# Interface variants of a minibinder against a Chloroflexota MPN domain-containing protein

Target, an MPN domain-containing protein from Chloroflexota: MESLKLLRRHLQEMQDHIFQNLPEEACGMLGGRENQVNVVIPITNQAHSPVRYYMEPVEMLKAFEWLEEIQMEMIATFHSHPLGPLQPSETDIQEFAYPGTAMLIWSPVYENHWDVKGFIIEGSDYREIPLIVLES

Starting minibinder, 79 residues: MSLEEAIVKGFQYLFSLSDEKDIEALLDYLENETFEEAVERYRENGVDINDEDLEEFLRRFIKVMKNQLRRWIRRVRER

Here is the predicted structure of the unmutated complex.
Amino acid sequence: MESLKLLRRHLQEMQDHIFQNLPEEACGMLGGRENQVNVVIPITNQAHSPVRYYMEPVEMLKAFEWLEEIQMEMIATFHSHPLGPLQPSETDIQEFAYPGTAMLIWSPVYENHWDVKGFIIEGSDYREIPLIVLES
Amino acid sequence: MSLEEAIVKGFQYLFSLSDEKDIEALLDYLENETFEEAVERYRENGVDINDEDLEEFLRRFIKVMKNQLRRWIRRVRER
């Protein structure tokens, strides 16, 4: 995957979920086809922590079942780093890498100014990919 | 071990795979595993839930695992 395409509303949906859960990390899944996001699936962070996330497992199972029903697949995950940084942690790389799946990370970069970046995890390394924001 | 804990362990294992050959090996194993063998495997790993709940979990989770592994293999091969 060389880039991820999503709509302005998908960014808003992720941001809303993240802000509702502050100061804890928030997380979820992005469903779609190829590299186009079609749905945002917020998932409960079972860790309830500002520095760790752990997707609630029953919600994950239901999310995968629902994606299959609508003939889509998980093409990315997203989570927040309320305390920074805007890049994958060692834990993210080692525990949450999914083959062919992007990882989106949201973090504050300037006081209350948040940004988001997409990454592909490759073994013990990662690379950034462009997020292409399309109009609704 | 509760059903929720079994789901957690299943997802942890599934998401620990990154190498195409490990993904292929797991998919091949699951494709050839019978339902009875899957039940026994979970019991041997300390899953302590009634047979009805275990059967429901296995039907749903193994189906998800197989489908996800097939998608990952396709994505890895198309890179």

The site comprised a target helix bearing nonpolar P57, V58, M60, L61 and F64 beside acidic E65 and E68, a strand including E73 and M74, and a loop running from F96 to T101. The binder approached it with helices 1 and 4. All structures and binding effects described here were predicted by computation, and none was measured. Each variant was made from the running best, initially the starting design, and compared with it.

## Positions facing the target helix

The first variant combined R60G and R71H in binder helix 4, where R60 formed a salt bridge with target E65 and R71 rested against target E73. Its predicted binding was weaker than that of the running best. The complex could not be modelled reliably. Glycine removes the side chain that met target E65 and tends to destabilize helices, a plausible cause, although the two mutations were not separated.

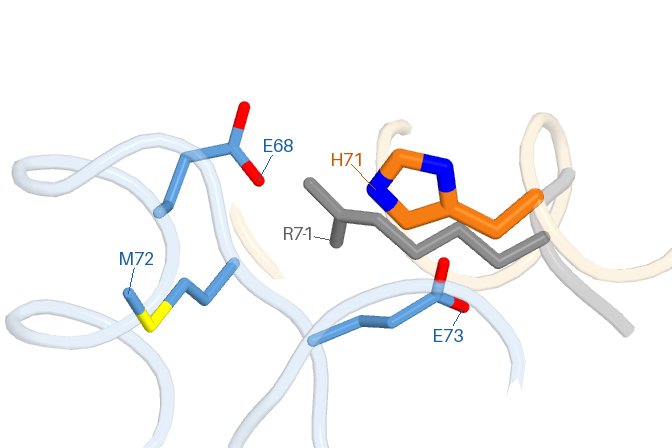
Binder R71H near target E68, M72 and E73, with the old side chain in gray, the new one in orange and target residues in blue. Here and below, any dashes link polar atoms that lie close in one sampled model; a bond that most other predictions lack is treated as absent in the text.

V64L enlarged a helix 4 residue seated against target L61 and F64. For binding to the target, the mutation was predicted to be detrimental. No dependable placement emerged, but leucine reaches farther than valine and may have crowded a close junction between the helices.

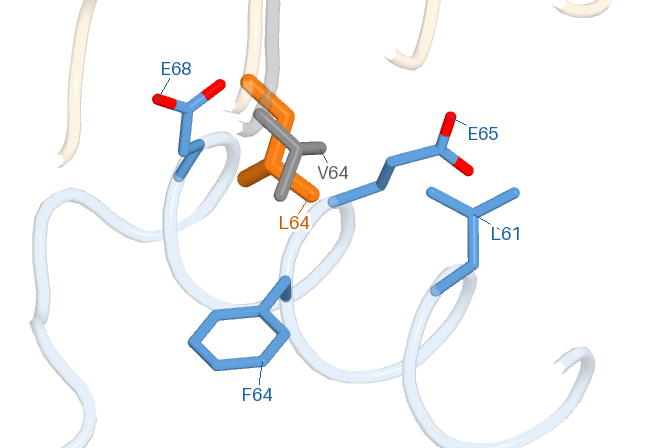
Binder V64L beside target L61, F64, E65 and E68.

F61Y and K63M were paired in helix 4, where F61 grazed target L61 and K63 had no persistent partner. Computed affinity fell sharply relative to the running best. The binding geometry was left uncertain. The added hydroxyl might have been poorly accommodated in nonpolar surroundings, but the loss of lysine near an acidic surface could also have contributed.

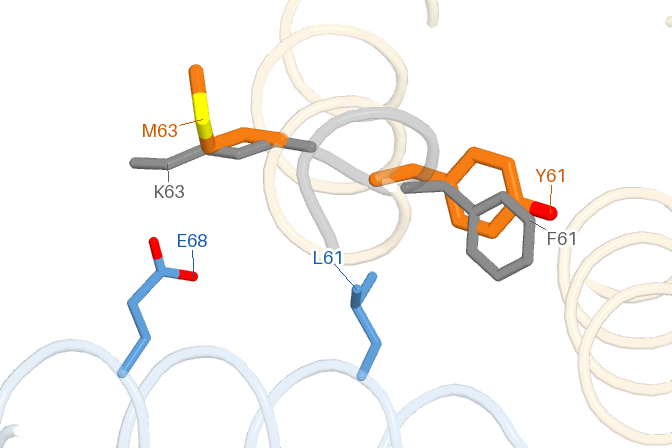
Binder F61Y and K63M with target L61 and E68.

F15Y added a hydroxyl to a helix 1 ring that contacted target M60, F64 and Y98, while R79Y replaced the binder's last residue, which made no lasting contact. With both in place, the binder was predicted to underperform the running best. The model offered no trustworthy arrangement. Burying a polar group at position 15 was a possible cost, though an effect of R79Y could not be excluded.

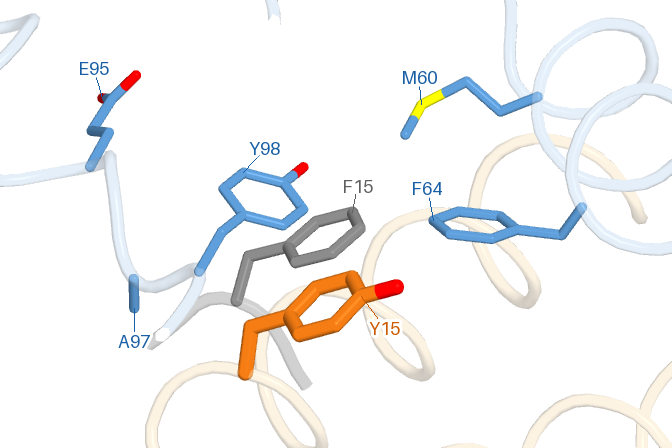
Binder F15Y among target M60, F64, E95, A97 and Y98.

## Helix 4 at the target strand and loop

R75F was accompanied by the conservative terminal mutation R79K. Binder R75 had formed a salt bridge with target E73, hydrogen-bonded to the target's M74 backbone and T101, and lain against G100. The variant's predicted binding was on par with that of the running best. F75 lay against target P99 and G100, and K79 stayed free. Binder F15 also reached target F96, and binder R71 bonded to the target G100 backbone, gains that may have offset the lost polar contacts.

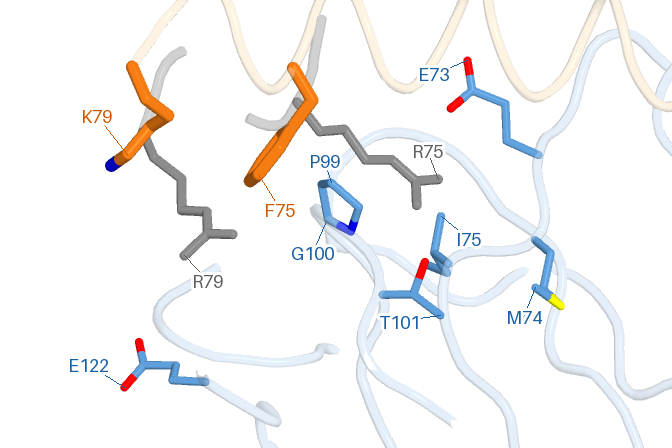
Binder R75F and R79K with target E73, M74, P99, G100 and T101.

R75V removed the same arginine, and V76Q replaced a binder valine that skimmed target P99. As far as modelled binding went, the pair was neutral. V75 and Q76 only brushed target G100 and P99, respectively. Neighbours may again have compensated, since binder K63 formed a salt bridge with target E68 and binder R71 hydrogen-bonded to target G100 and T101. Neither pair was kept.

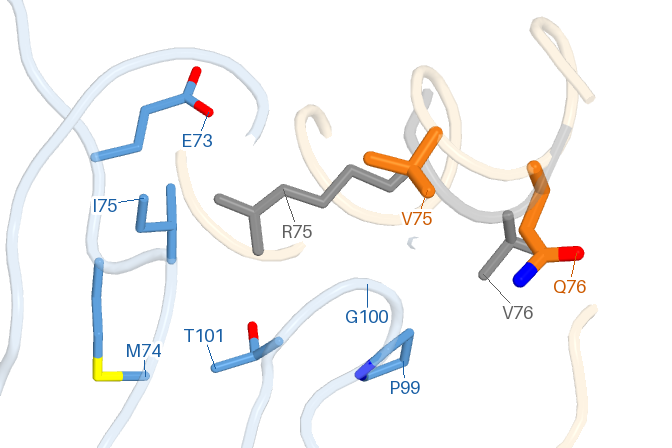
Binder R75V and V76Q near target E73, M74, P99, G100 and T101.

W72M exchanged a helix 4 tryptophan that leaned on target Y98 and P99. Predicted affinity increased greatly, and this variant became the running best. Methionine kept both contacts. In addition, binder F15 gained contact with target F96 and a backbone-to-backbone hydrogen bond with A97, and binder R75 reached target P99. The slimmer, flexible side chain probably let the target loop settle against both helices more closely than the rigid indole had allowed.

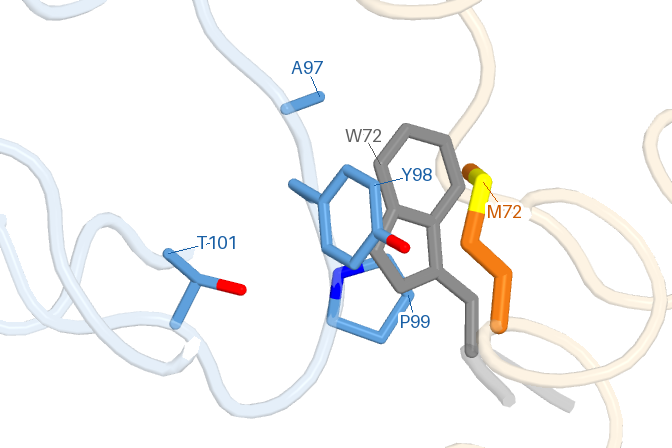
Binder W72M beside target A97, Y98, P99 and T101.

## The length of helix 4

R60E reversed the binder charge paired with target E65, and R71L removed an arginine that now formed salt bridges with target E68 and E73. So altered, the binder was expected to fall far short of the running best. Its position on the target was unresolved. Repulsion between binder E60 and target E65 was a reasonable explanation, although the share due to R71L was unknown.

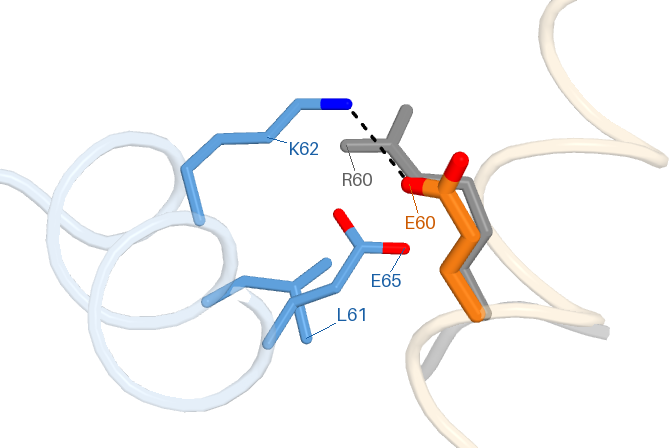
Binder R60E opposite target L61, K62 and E65.

R75Y, made alone, replaced an arginine that held a salt bridge to target E73 and hydrogen bonds to target T101 and the M74, P99 and G100 backbones. This variant's computed binding was much weaker than that of the running best. Tyrosine still lay against P99 and G100 but made none of those polar contacts. Binder R71 took over some hydrogen bonds, while both it and binder N67 lost contacts with target E68. Because phenylalanine and valine had been tolerated in earlier pairs, the cost may have depended on this rearrangement or on the W72M background.

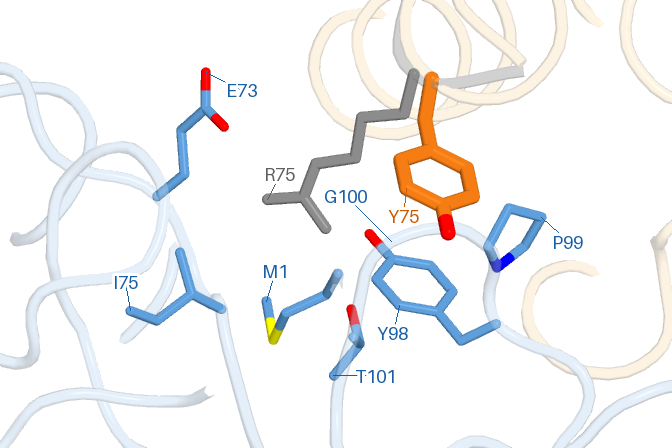
Binder R75Y with target E73, I75, Y98, P99, G100 and T101.

V64L was next combined with V76A. At this stage binder V64 touched target L61, F64 and E65, and binder V76 met target P99. The pair was predicted to be strongly detrimental to binding. No reliable complex was obtained. The result agreed with crowding by leucine at position 64, and alanine may also have given up contact with the proline.

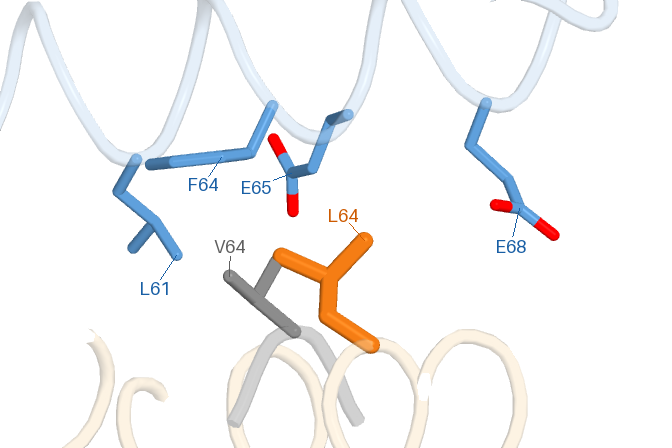
Binder V64L facing target L61, F64, E65 and E68.

K9E changed a helix 1 residue with no stable target contact, and R71I replaced the arginine bridging to target E68 and E73. Predicted affinity increased over that of the running best, and both mutations were carried forward. E9 remained unengaged, while I71 rested against target E73. New contacts joined binder F15 to target M74, binder F57 to target V58, and binder R60 to target L61. Better nonpolar packing may have outweighed the lost salt bridges, though neither mutation was isolated. That R71 was dispensable here also suggested a role for position 60 in the earlier R60G and R60E pairs.

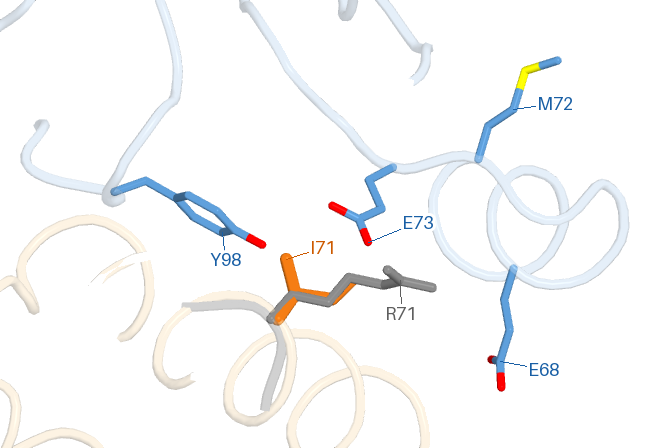
Binder R71I near target E68, M72, E73 and Y98.

## Helix 1 and the interface margins

V8G removed a helix 1 side chain touching target P57, and F57M replaced a helix 4 ring lying on target V58 and L61. With these in place, the binder was predicted to outbind the running best, and both were retained. G8 made only glancing contact with target Y54 and P57, and M57 kept V58 alone. Reduced bulk may have eased the fit at this end of the site, but the contacts did not explain the gain.

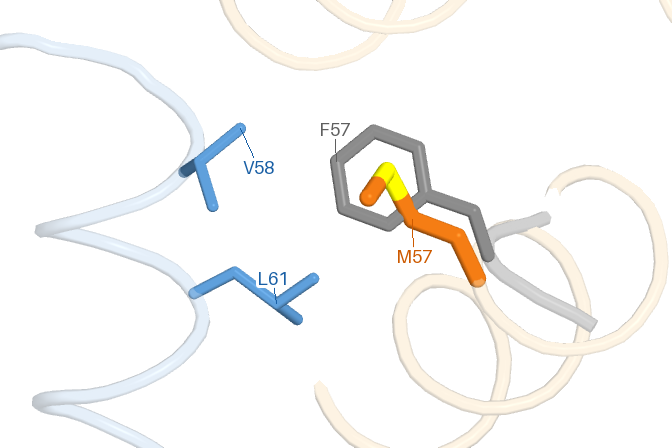
Binder F57M beside target V58 and L61.

S18L enlarged a binder loop residue at the edge of target A97, and N67K altered a helix 4 residue resting on target E68. Modelled binding of the variant was far weaker than that of the running best. Its contacts could not be assigned with confidence. Leucine may have obstructed the target loop, and any attraction between lysine and E68 was apparently insufficient to rescue the pair.

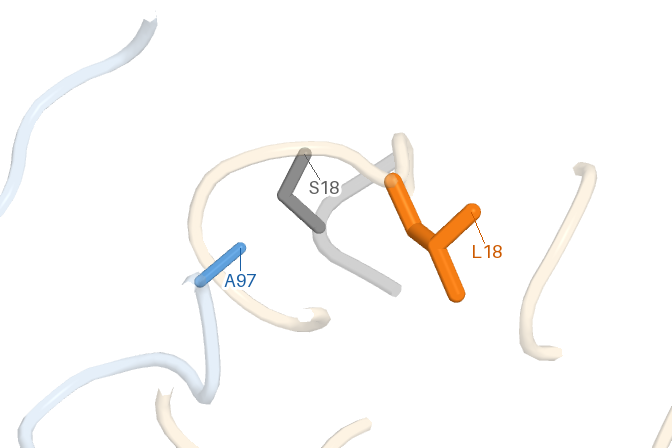
Binder S18L near target A97, with the variant laid onto the earlier design's pose.

F15M replaced the binder ring surrounded by target M60, F64, M74, F96 and Y98. In terms of predicted binding, it was neutral and was not adopted. Methionine lost M60 and F64 but kept the other contacts, along with backbone hydrogen bonds to target A97 and Y98. A new backbone bond between binder L17 and target Y98 may have made up the difference.

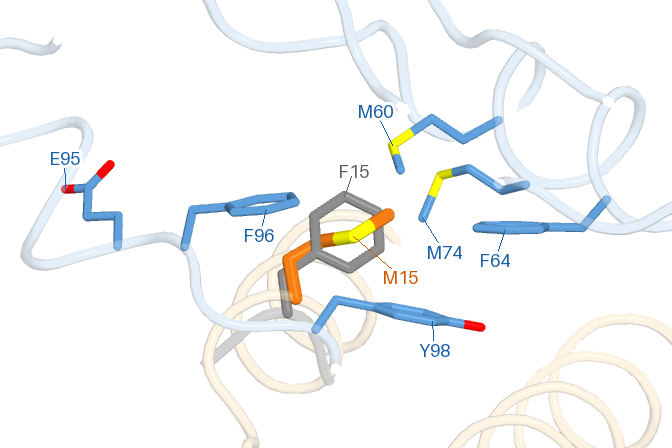
Binder F15M among target M60, F64, M74, F96 and Y98.

E4P removed a helix 1 glutamate that touched target V58 and lay near the like charge of target E56. Computed affinity was maintained at the level of the running best. Proline preserved the V58 contact and was probably tolerated because it sat near the start of the helix. Removing the charge brought no evident advantage.

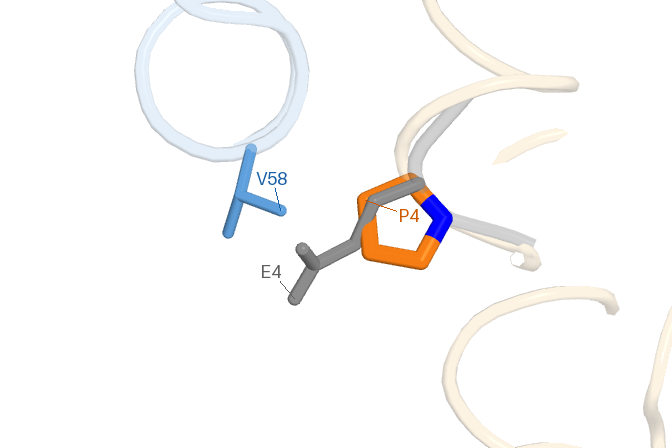
Binder E4P next to target V58.

## Positions near the target glutamates

K63H changed a binder lysine in faint contact with target E68, and R75H replaced the arginine bonded to target E73, M74 and the loop. The resulting binder was predicted to match the running best. H75 retained only packing against target P99 and G100. H63 met target E68 and hydrogen-bonded to it, while binder N67 lost its contact there. The gain at position 63 may have balanced the losses at 75, but neither was tested alone.

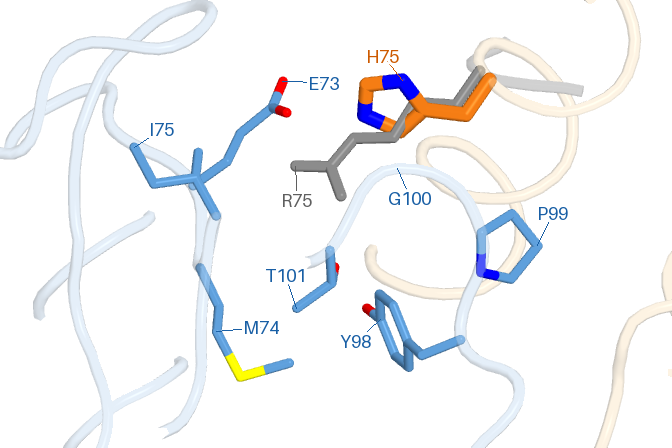
Binder R75H with target E73, M74, P99, G100 and T101.

R60K was paired with R79E at the binder's free terminus. R60 had lain across target L61 and E65, forming a salt bridge with the latter. The variant's expected binding was comparable to that of the running best. K60 touched both residues without the salt bridge, and E79 just reached target G100. Together with the glycine and glutamate variants, this suggested that a long, positive side chain mattered more than the specific bridge.

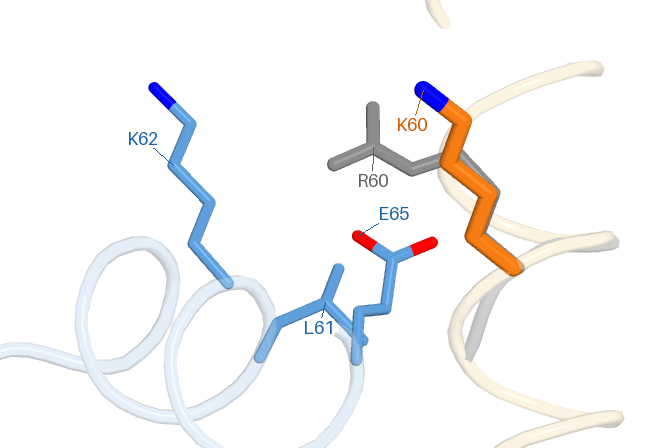
Binder R60K opposite target L61, K62 and E65.

E4F put an aromatic ring in place of the binder glutamate beside target V58 and E56. Its predicted effect on binding was neutral. Phenylalanine contacted V58 just as glutamate and proline had, implying that this position discriminated little among side chains.

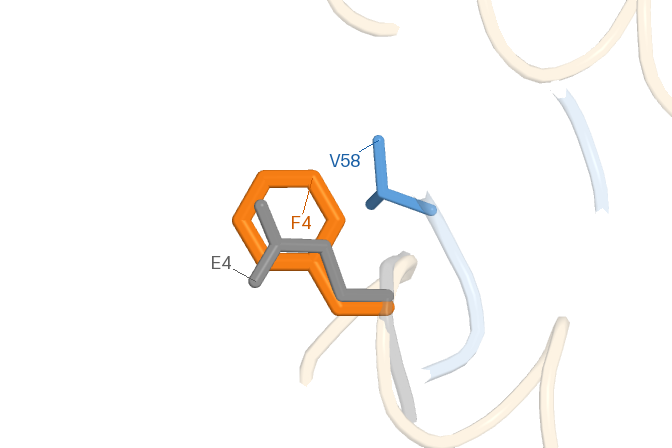
Binder E4F next to target V58.

## The complete interface

The best design overall carried V8G, K9E, F57M, R71I and W72M. It was predicted to bind far better than the starting design, and its interface was modelled with confidence.

Final sequence: MSLEEAIGEGFQYLFSLSDEKDIEALLDYLENETFEEAVERYRENGVDINDEDLEEMLRRFIKVMKNQLRIMIRRVRER

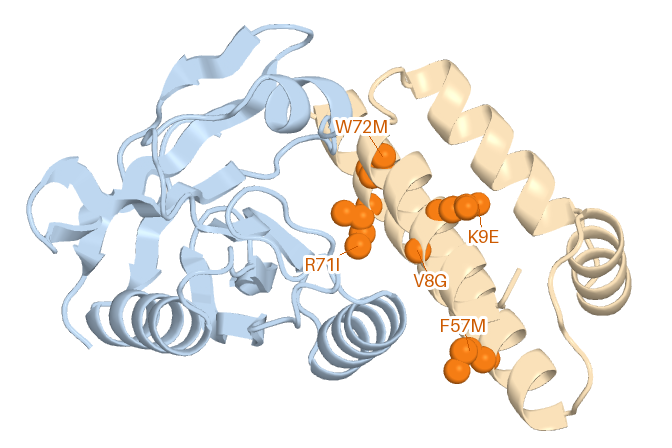
The whole final complex, with the target in pale blue, the binder in pale orange and side chains that differ from the start as orange spheres.

The predictions favored a nonpolar face against the target helix, supplied by binder I7, F11, F15, M57, F61 and V64. Position 64 suited compact valine, and position 15 accepted phenylalanine or methionine while its backbone bonded to the target loop. The clearest single gain came from flexible methionine at binder position 72, against target Y98 and P99, with binder Q68 hydrogen-bonding to Y98 and V76 touching P99.

Around this core, the predictions favored arginine or lysine at binder position 60 and allowed isoleucine at 71. Arginine at 75 linked the target strand and loop, and its replacement was tolerated only in paired variants that gained other contacts. Binder positions 4 and 79 appeared permissive. The models argued against leucine at 64, tryptophan at 72 and tyrosine at 75. Less certainly, because each came with a second mutation, they also disfavored glycine or glutamate at 60, tyrosine at 15 or 61, and the combination of S18L with N67K.